# A helical minibinder against a dehydratase medium subunit

The target was the medium subunit of a dehydratase from Bacillota, or possibly one domain of it. Its site consisted mostly of loops, with contributions from strands and a helix, and mixed charged side chains with hydrophobic ones.

Target sequence: MHASFDAPKPEIKVFHVRNAVPKDVITEILLGIEEEGLPYSVEEKDPDTALYLAYQAAEASHLGVGIGIDSSEIVLHHIKLKEDEPLFSISAQNTEENYRSIGANAARVIKRMPFKAL

Starting binder sequence: GFEKKLEKLKKEADKFDKAEEDNPDLEKKDRQDLDKIILQLKKLAVGPKDKALAKKITKDISKSIKTLTKKGGDPKIINHLKIMKKDLHIIYN

A model of the two together, with the target as the first chain:
Amino acid sequence: MHASFDAPKPEIKVFHVRNAVPKDVITEILLGIEEEGLPYSVEEKDPDTALYLAYQAAEASHLGVGIGIDSSEIVLHHIKLKEDEPLFSISAQNTEENYRSIGANAARVIKRMPFKAL
Amino acid sequence: GFEKKLEKLKKEADKFDKAEEDNPDLEKKDRQDLDKIILQLKKLAVGPKDKALAKKITKDISKSIKTLTKKGGDPKIINHLKIMKKDLHIIYN
Repeated sequence: MHASFDAPKPEIKVFHVRNAVPKDVITEILLGIEEEGLPYSVEEKDPDTALYLAYQAAEASHLGVGIGIDSSEIVLHHIKLKEDEPLFSISAQNTEENYRSIGANAARVIKRMPFKAL
Repeated sequence: GFEKKLEKLKKEADKFDKAEEDNPDLEKKDRQDLDKIILQLKKLAVGPKDKALAKKITKDISKSIKTLTKKGGDPKIINHLKIMKKDLHIIYN
């Protein structure tokens, strides 16, 4: 029996610090991704900065796109950018519209579409 | 006005993105550099007026024009870069 080397699942990765934000914040971000029609996965992480987590998520993503969330910030990153120069960074205390939009923008990177304003 | 010129830049960036995507002959490193420029232009187009980012993007475009011109790169790609550089100058200067 051959060892299966399955193709990587092309998912946007969302990494968040345990208990950093209410679950509704994460849900709105994911709905933004889902509305644009891209697959995603969510993983709870030990405490770190949103920037670092976003970059790790982008590295883990076979689509090259990651979102990192801590208690202060939500960061959208892309593997092609410099680690300290994320695509978008917004306050973790934000509007429902902006949570939805940063999620949508993660998908729009992949779709090569214009971004939504934040 | 500024809003109309910014909308034009958004459309030029989308056209460039497609032209870059459709080009089979770009070397991997050149494609990575151009993809970064495209992402930053799309970010600039939806954010607040950011002269520092516009200046950084202009510098990166200029480097890509030089690199591609020296190696005889696709003139369509080089022309797109020149147009966007000019648009950035008009909008942010």

In the starting design, binder helix 1 faced target Arg112, helix 2 ran across the site from target Lys80 to Phe88 and Phe115, and helix 3 reached target Glu85. All structures and binding outcomes here were computed, not measured. Each variant was made from the running best and compared with it.

## The middle of helix 2 and its surroundings

Changing binder Leu39 to Gln made the modelled interface deteriorate sharply. The leucine had rested against target His78, and with glutamine the binder could not be placed reliably. A polar amide probably suited this spot poorly compared with a hydrophobic side chain.

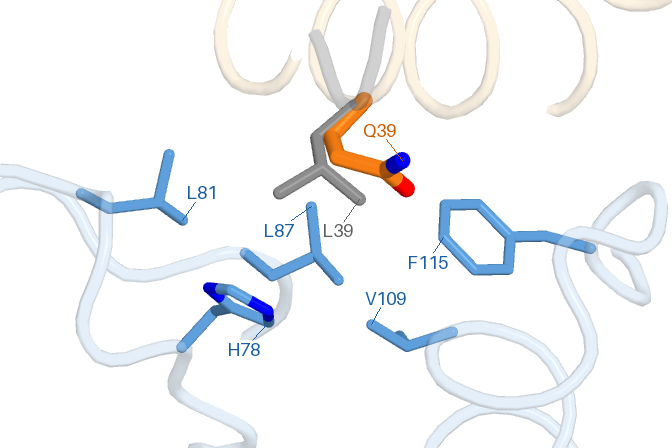
Binder Leu39 to Gln, overlaid on the earlier pose near target His78, Leu81 and Val109, with the old side chain gray, the new one orange and target residues blue. Here and below, any dashes link polar atoms that lie close in one sampled model; the text follows the consensus of the predictions, so the two can differ.

Binder Ile38 to Lys was strongly disfavored by the calculation. The isoleucine had only grazed target Arg112, and the variant had no dependable pose. So light a contact hardly explained the loss, though lysine may have repelled the arginine or disturbed the binder's own packing.

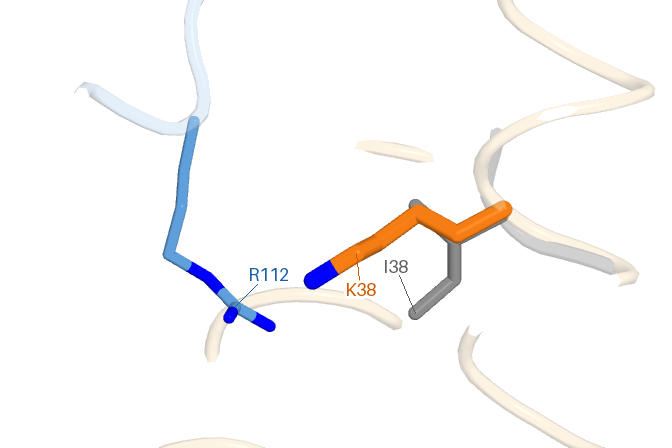
Binder Ile38 to Lys, overlaid on the earlier pose beside target Arg112.

When binder Asp14 to Tyr and Lys42 to Trp were made together, predicted affinity fell steeply. Asp14, on helix 1, had just brushed target Pro114, while Lys42 had hydrogen-bonded to the backbone of target Arg112 and lain against Phe115. No convincing complex emerged. The bulky indole may have fitted badly, but the two effects could not be separated.

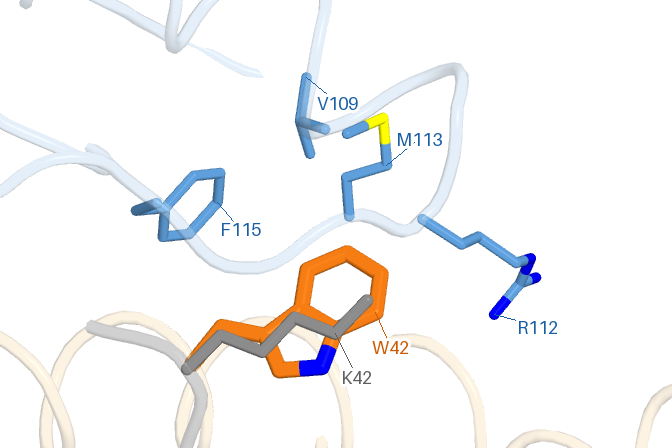
Binder Lys42 to Trp, with target Val109, Arg112, Met113 and Phe115.

With binder Lys42 to Asn alone, the design was predicted to bind more weakly. Asparagine still met target Phe115 but lost the hydrogen bond to the Arg112 backbone, probably for lack of reach. On helix 1, binder Asp17 lost its backbone hydrogen bond to that arginine, and Glu21 stopped packing against it.

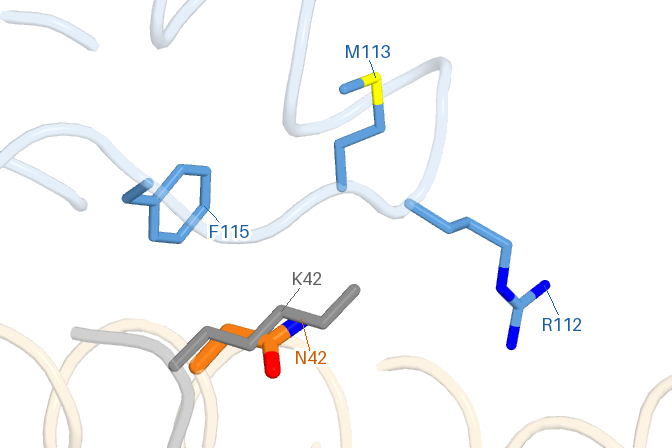
Binder Lys42 to Asn, with target Arg112, Met113 and Phe115.

## Helix 2 along the target's strands and loops

Binder Val46 to Tyr left predicted affinity about the same, and valine was retained. The ring kept valine's contacts with target Phe88 and Phe115 but not Ala117. Binder Lys42 moved its backbone bond from target Arg112 to Met113, binder Lys43 lost its bond to target Leu87, and binder Asp14 settled against target Pro114. Gains and losses may have cancelled.

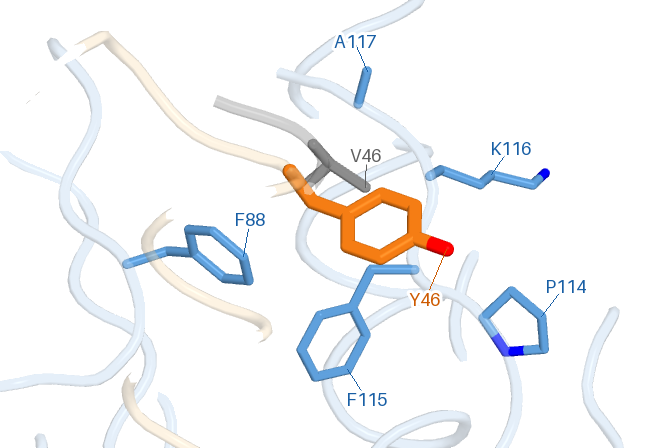
Binder Val46 to Tyr, with target Phe88, Phe115 and Ala117.

Changing binder Gln40 to Tyr improved the modelled interface, and this variant became the running best. Glutamine had scarcely reached target Leu81 and Glu85, whereas tyrosine lay against Leu81 and hydrogen-bonded to the Glu85 backbone. Binder Lys36 also gained contact with Leu81, while binder Asp17 lost its packing on target Arg112. A closer fit to the Leu81 loop may have helped, although that did not establish a need for the ring.

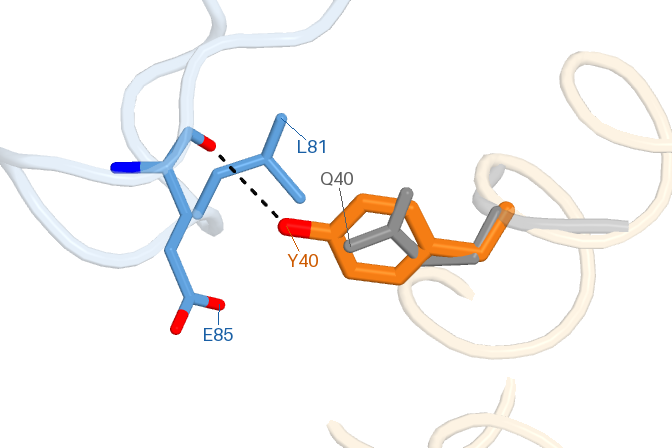
Binder Gln40 to Tyr, with target Leu81 and Glu85.

## Around target Arg112 and Val109

Binder Lys42 to Asp brought a large fall in predicted affinity. The contacts changed as they had with asparagine: target Phe115 stayed in touch, but the bond to the Arg112 backbone disappeared, and binder Asp17 and Glu21 loosened their hold on that arginine. A carboxylate cannot donate lysine's hydrogen bond, and its charge may have been unwelcome near backbone carbonyls and the acids of helix 1.

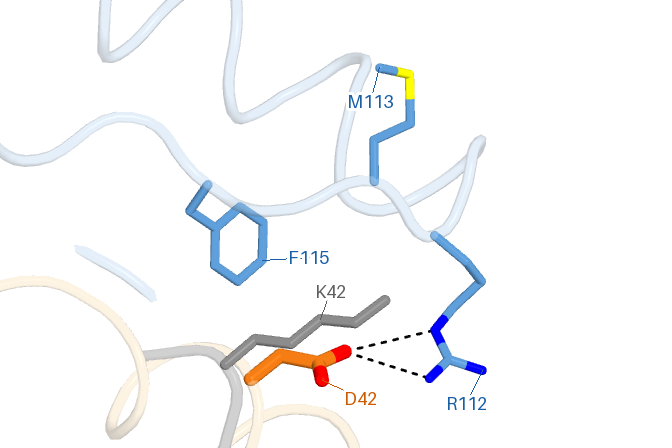
Binder Lys42 to Asp, with target Arg112, Met113 and Phe115.

Shortening binder Glu20 to Asp was disfavored by the calculation. Glutamate had formed a salt bridge from helix 1 to target Arg112, which aspartate only skimmed. Since the charge was unchanged, the missing methylene group was the likely cause.

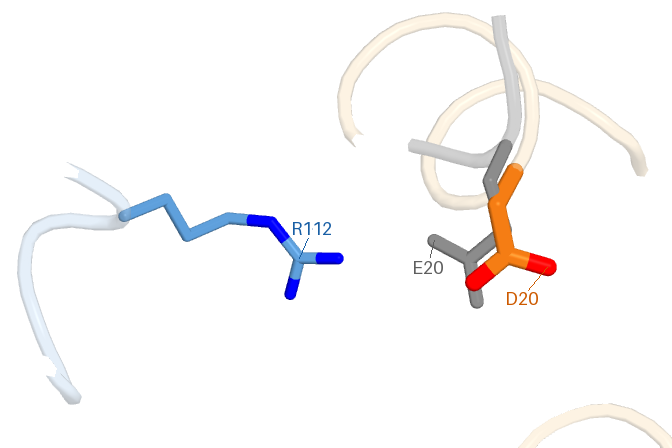
Binder Glu20 to Asp, with target Arg112.

The variant with binder Asp17 to Tyr was predicted to bind much more weakly. Tyrosine packed against target Arg112 and hydrogen-bonded to it, but the salt bridge was gone. Binder Tyr40 and Lys42 gained hydrogen bonds to target Glu85 and the Met113 backbone, respectively, while binder Val46 left target Ala117. The new contacts apparently could not replace a negative charge beside the arginine.

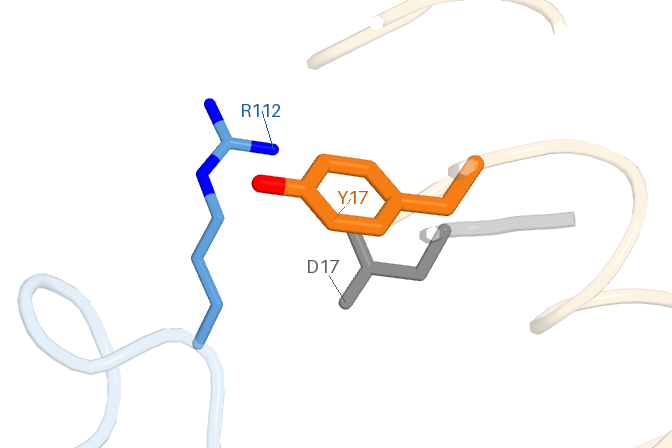
Binder Asp17 to Tyr, with target Arg112.

Enlarging binder Leu39 to Trp made little difference to the modelled interface, so leucine stayed. Tryptophan kept the contacts with target His78 and Val109 and added Leu81, and binder Gln32 and Tyr40 gained packing too. However, binder Glu21 and Asp35 lost their salt bridges, and Val46 parted from target Phe88. The position seemed to accept a larger hydrophobic group without net benefit.

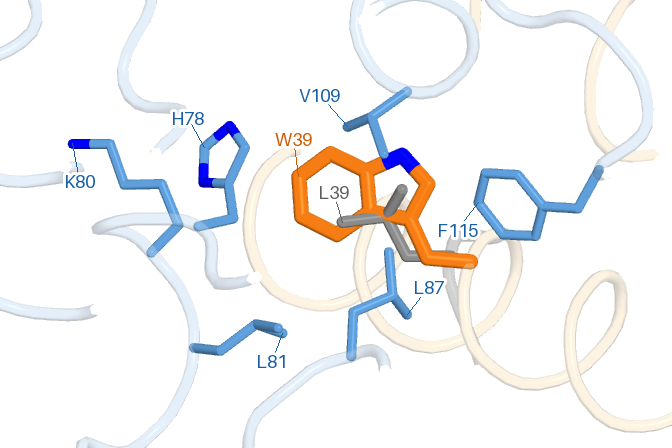
Binder Leu39 to Trp, with target His78, Leu81 and Val109.

After binder Glu21 to Ile, predicted affinity held roughly steady, and the change was not carried forward. Isoleucine still leaned on target Arg112, although glutamate's salt bridge and the backbone hydrogen bond from binder Asp17 were lost. Packing appeared to be enough at this position.

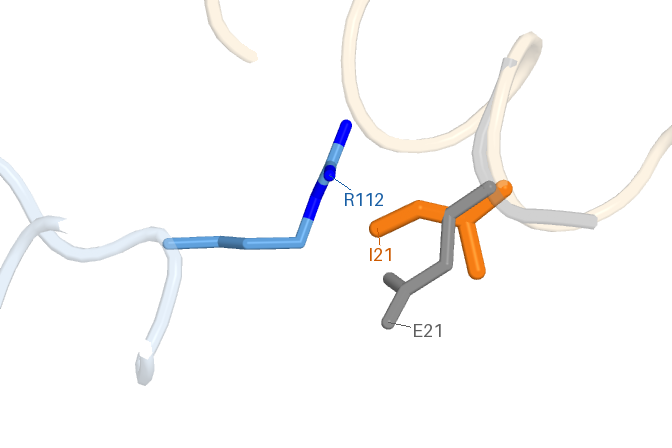
Binder Glu21 to Ile, with target Arg112.

## Helix 2 and the target's Lys80 loop

Trimming binder Lys36 to Ala raised predicted affinity and gave a new running best. Lysine had packed against target Leu81, while alanine made only glancing contact with Lys80 and Leu81. Binder Gln32 now met Lys80, and binder Asp17 lost its backbone hydrogen bond to target Arg112. Removing a positive charge near Lys80 may have outweighed the lost contacts.

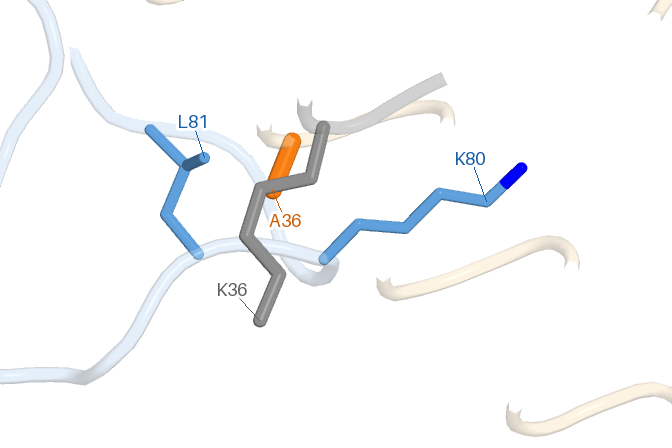
Binder Lys36 to Ala, with target Lys80 and Leu81.

Binder Gln32 to Thr and Gly47 to Met were together favored by the calculation, and both entered the running best. Threonine lay against target Lys80 as glutamine had. Methionine, in a binder loop, lightly touched target Phe88, where glycine had made no lasting contact. These small differences did not explain the gain, and neither change was tested alone.

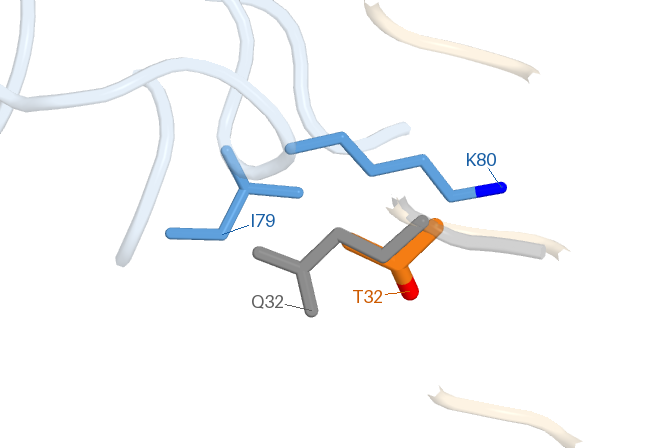
Binder Gln32 to Thr, with target Ile79 and Lys80.

Combining binder Tyr40 to Gln with Lys43 to Asp made the modelled interface deteriorate severely. Tyr40 had engaged target Leu81 and Glu85, while Lys43 had bonded to the backbone of target Leu87 and stretched across Leu87 and Phe88. The variant found no trustworthy placement. Glutamine at 40 had allowed a complex in the starting design, which cast suspicion on the short, negative aspartate without isolating its effect.

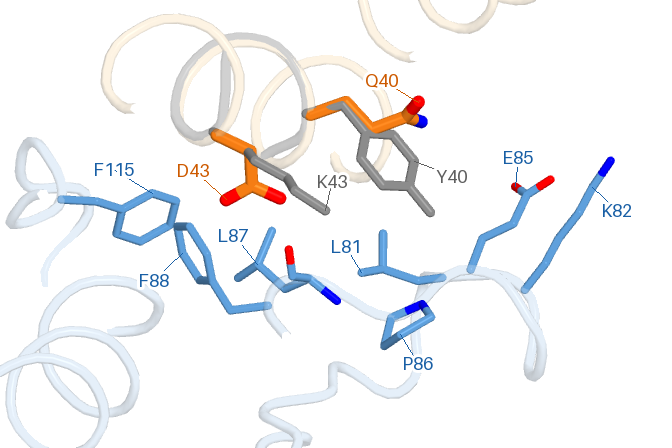
Binder Lys43 to Asp and Tyr40 to Gln, overlaid on the earlier pose near target Leu81, Glu85, Leu87 and Phe88.

With binder Tyr40 to Asn, the design was predicted to bind about as tightly, and tyrosine was kept. Asparagine made only faint contact with target Leu81 and lacked the bond to the Glu85 backbone. Tyrosine's contacts thus seemed dispensable in this background, and the structures did not explain why asparagine matched it when glutamine had earlier fallen short.

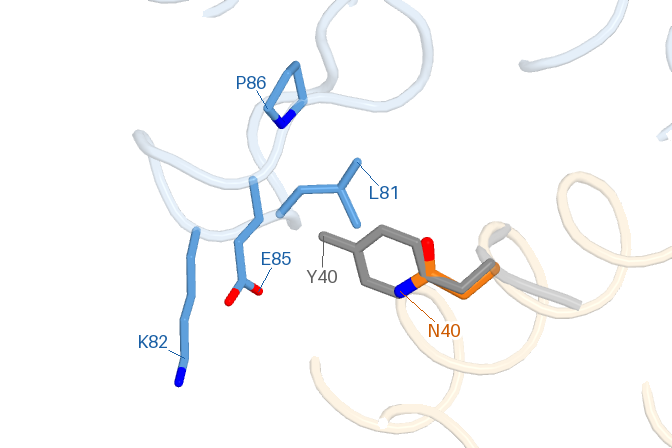
Binder Tyr40 to Asn, with target Leu81, Lys82, Glu85 and Pro86.

Pairing binder Ala36 to Ile with Lys42 to Gln lowered predicted affinity. Isoleucine sat more fully against target Lys80 and Leu81, and glutamine kept contact with Phe115 but bonded to the backbone of Met113 instead of Arg112. Binder Asp35 gained a salt bridge to Arg112, while binder Leu39 lost target Leu81 and Tyr40 lost its bond to target Glu85. The result resembled the other replacements of Lys42, although isoleucine could have contributed.

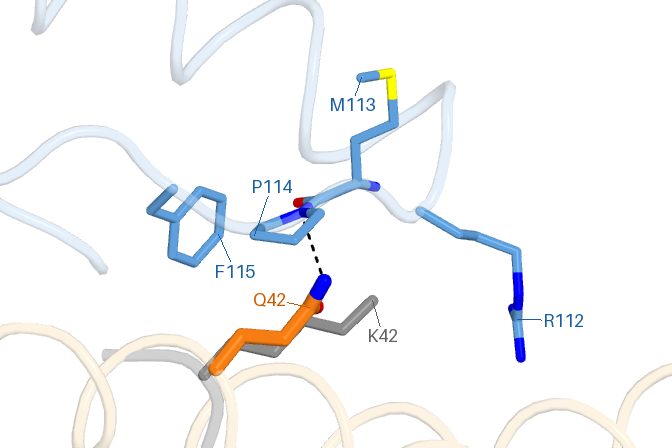
Binder Lys42 to Gln, with target Arg112, Met113, Pro114 and Phe115.

## The whole interface

The overall best design carried Gln32 to Thr, Lys36 to Ala, Gln40 to Tyr and Gly47 to Met. It was predicted to bind far more tightly than the start, and its interface was modelled with confidence.

Final binder sequence: GFEKKLEKLKKEADKFDKAEEDNPDLEKKDRTDLDAIILYLKKLAVMPKDKALAKKITKDISKSIKTLTKKGGDPKIINHLKIMKKDLHIIYN

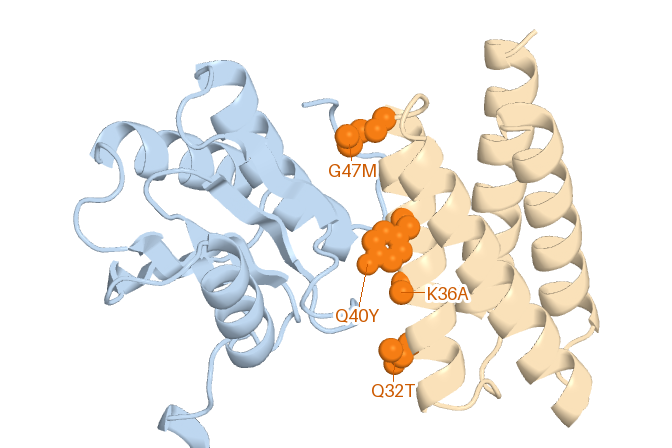
The final complex, with the target pale blue, the binder pale orange and side chains that differ from the start as orange spheres.

Around target Arg112, the predictions favored an acid at binder position 17, the reach of glutamate at 20 and lysine at 42 to bond with the backbone. Position 21 tolerated hydrophobic packing in place of charge. Along helix 2, they favored a hydrophobic residue at 39, against target His78, Leu81 and Val109, and accepted valine or tyrosine at 46, over target Phe88 and Phe115. The best design also retained binder Lys43 at the target Leu87 backbone, with salt bridges from binder Asp35 to target Lys80 and binder Lys56 to target Glu85, though none of these residues was varied alone.

Beside the target's Lys80 loop, the calculation preferred alanine to lysine at binder position 36 and tyrosine to glutamine at 40, where asparagine later did about as well. Thr32 and Met47 were favored as a pair. The predictions argued against glutamine at 39, lysine at 38, tyrosine at 17, a shorter acid at 20, aspartate at 43 combined with glutamine at 40, and every variant that gave up Lys42.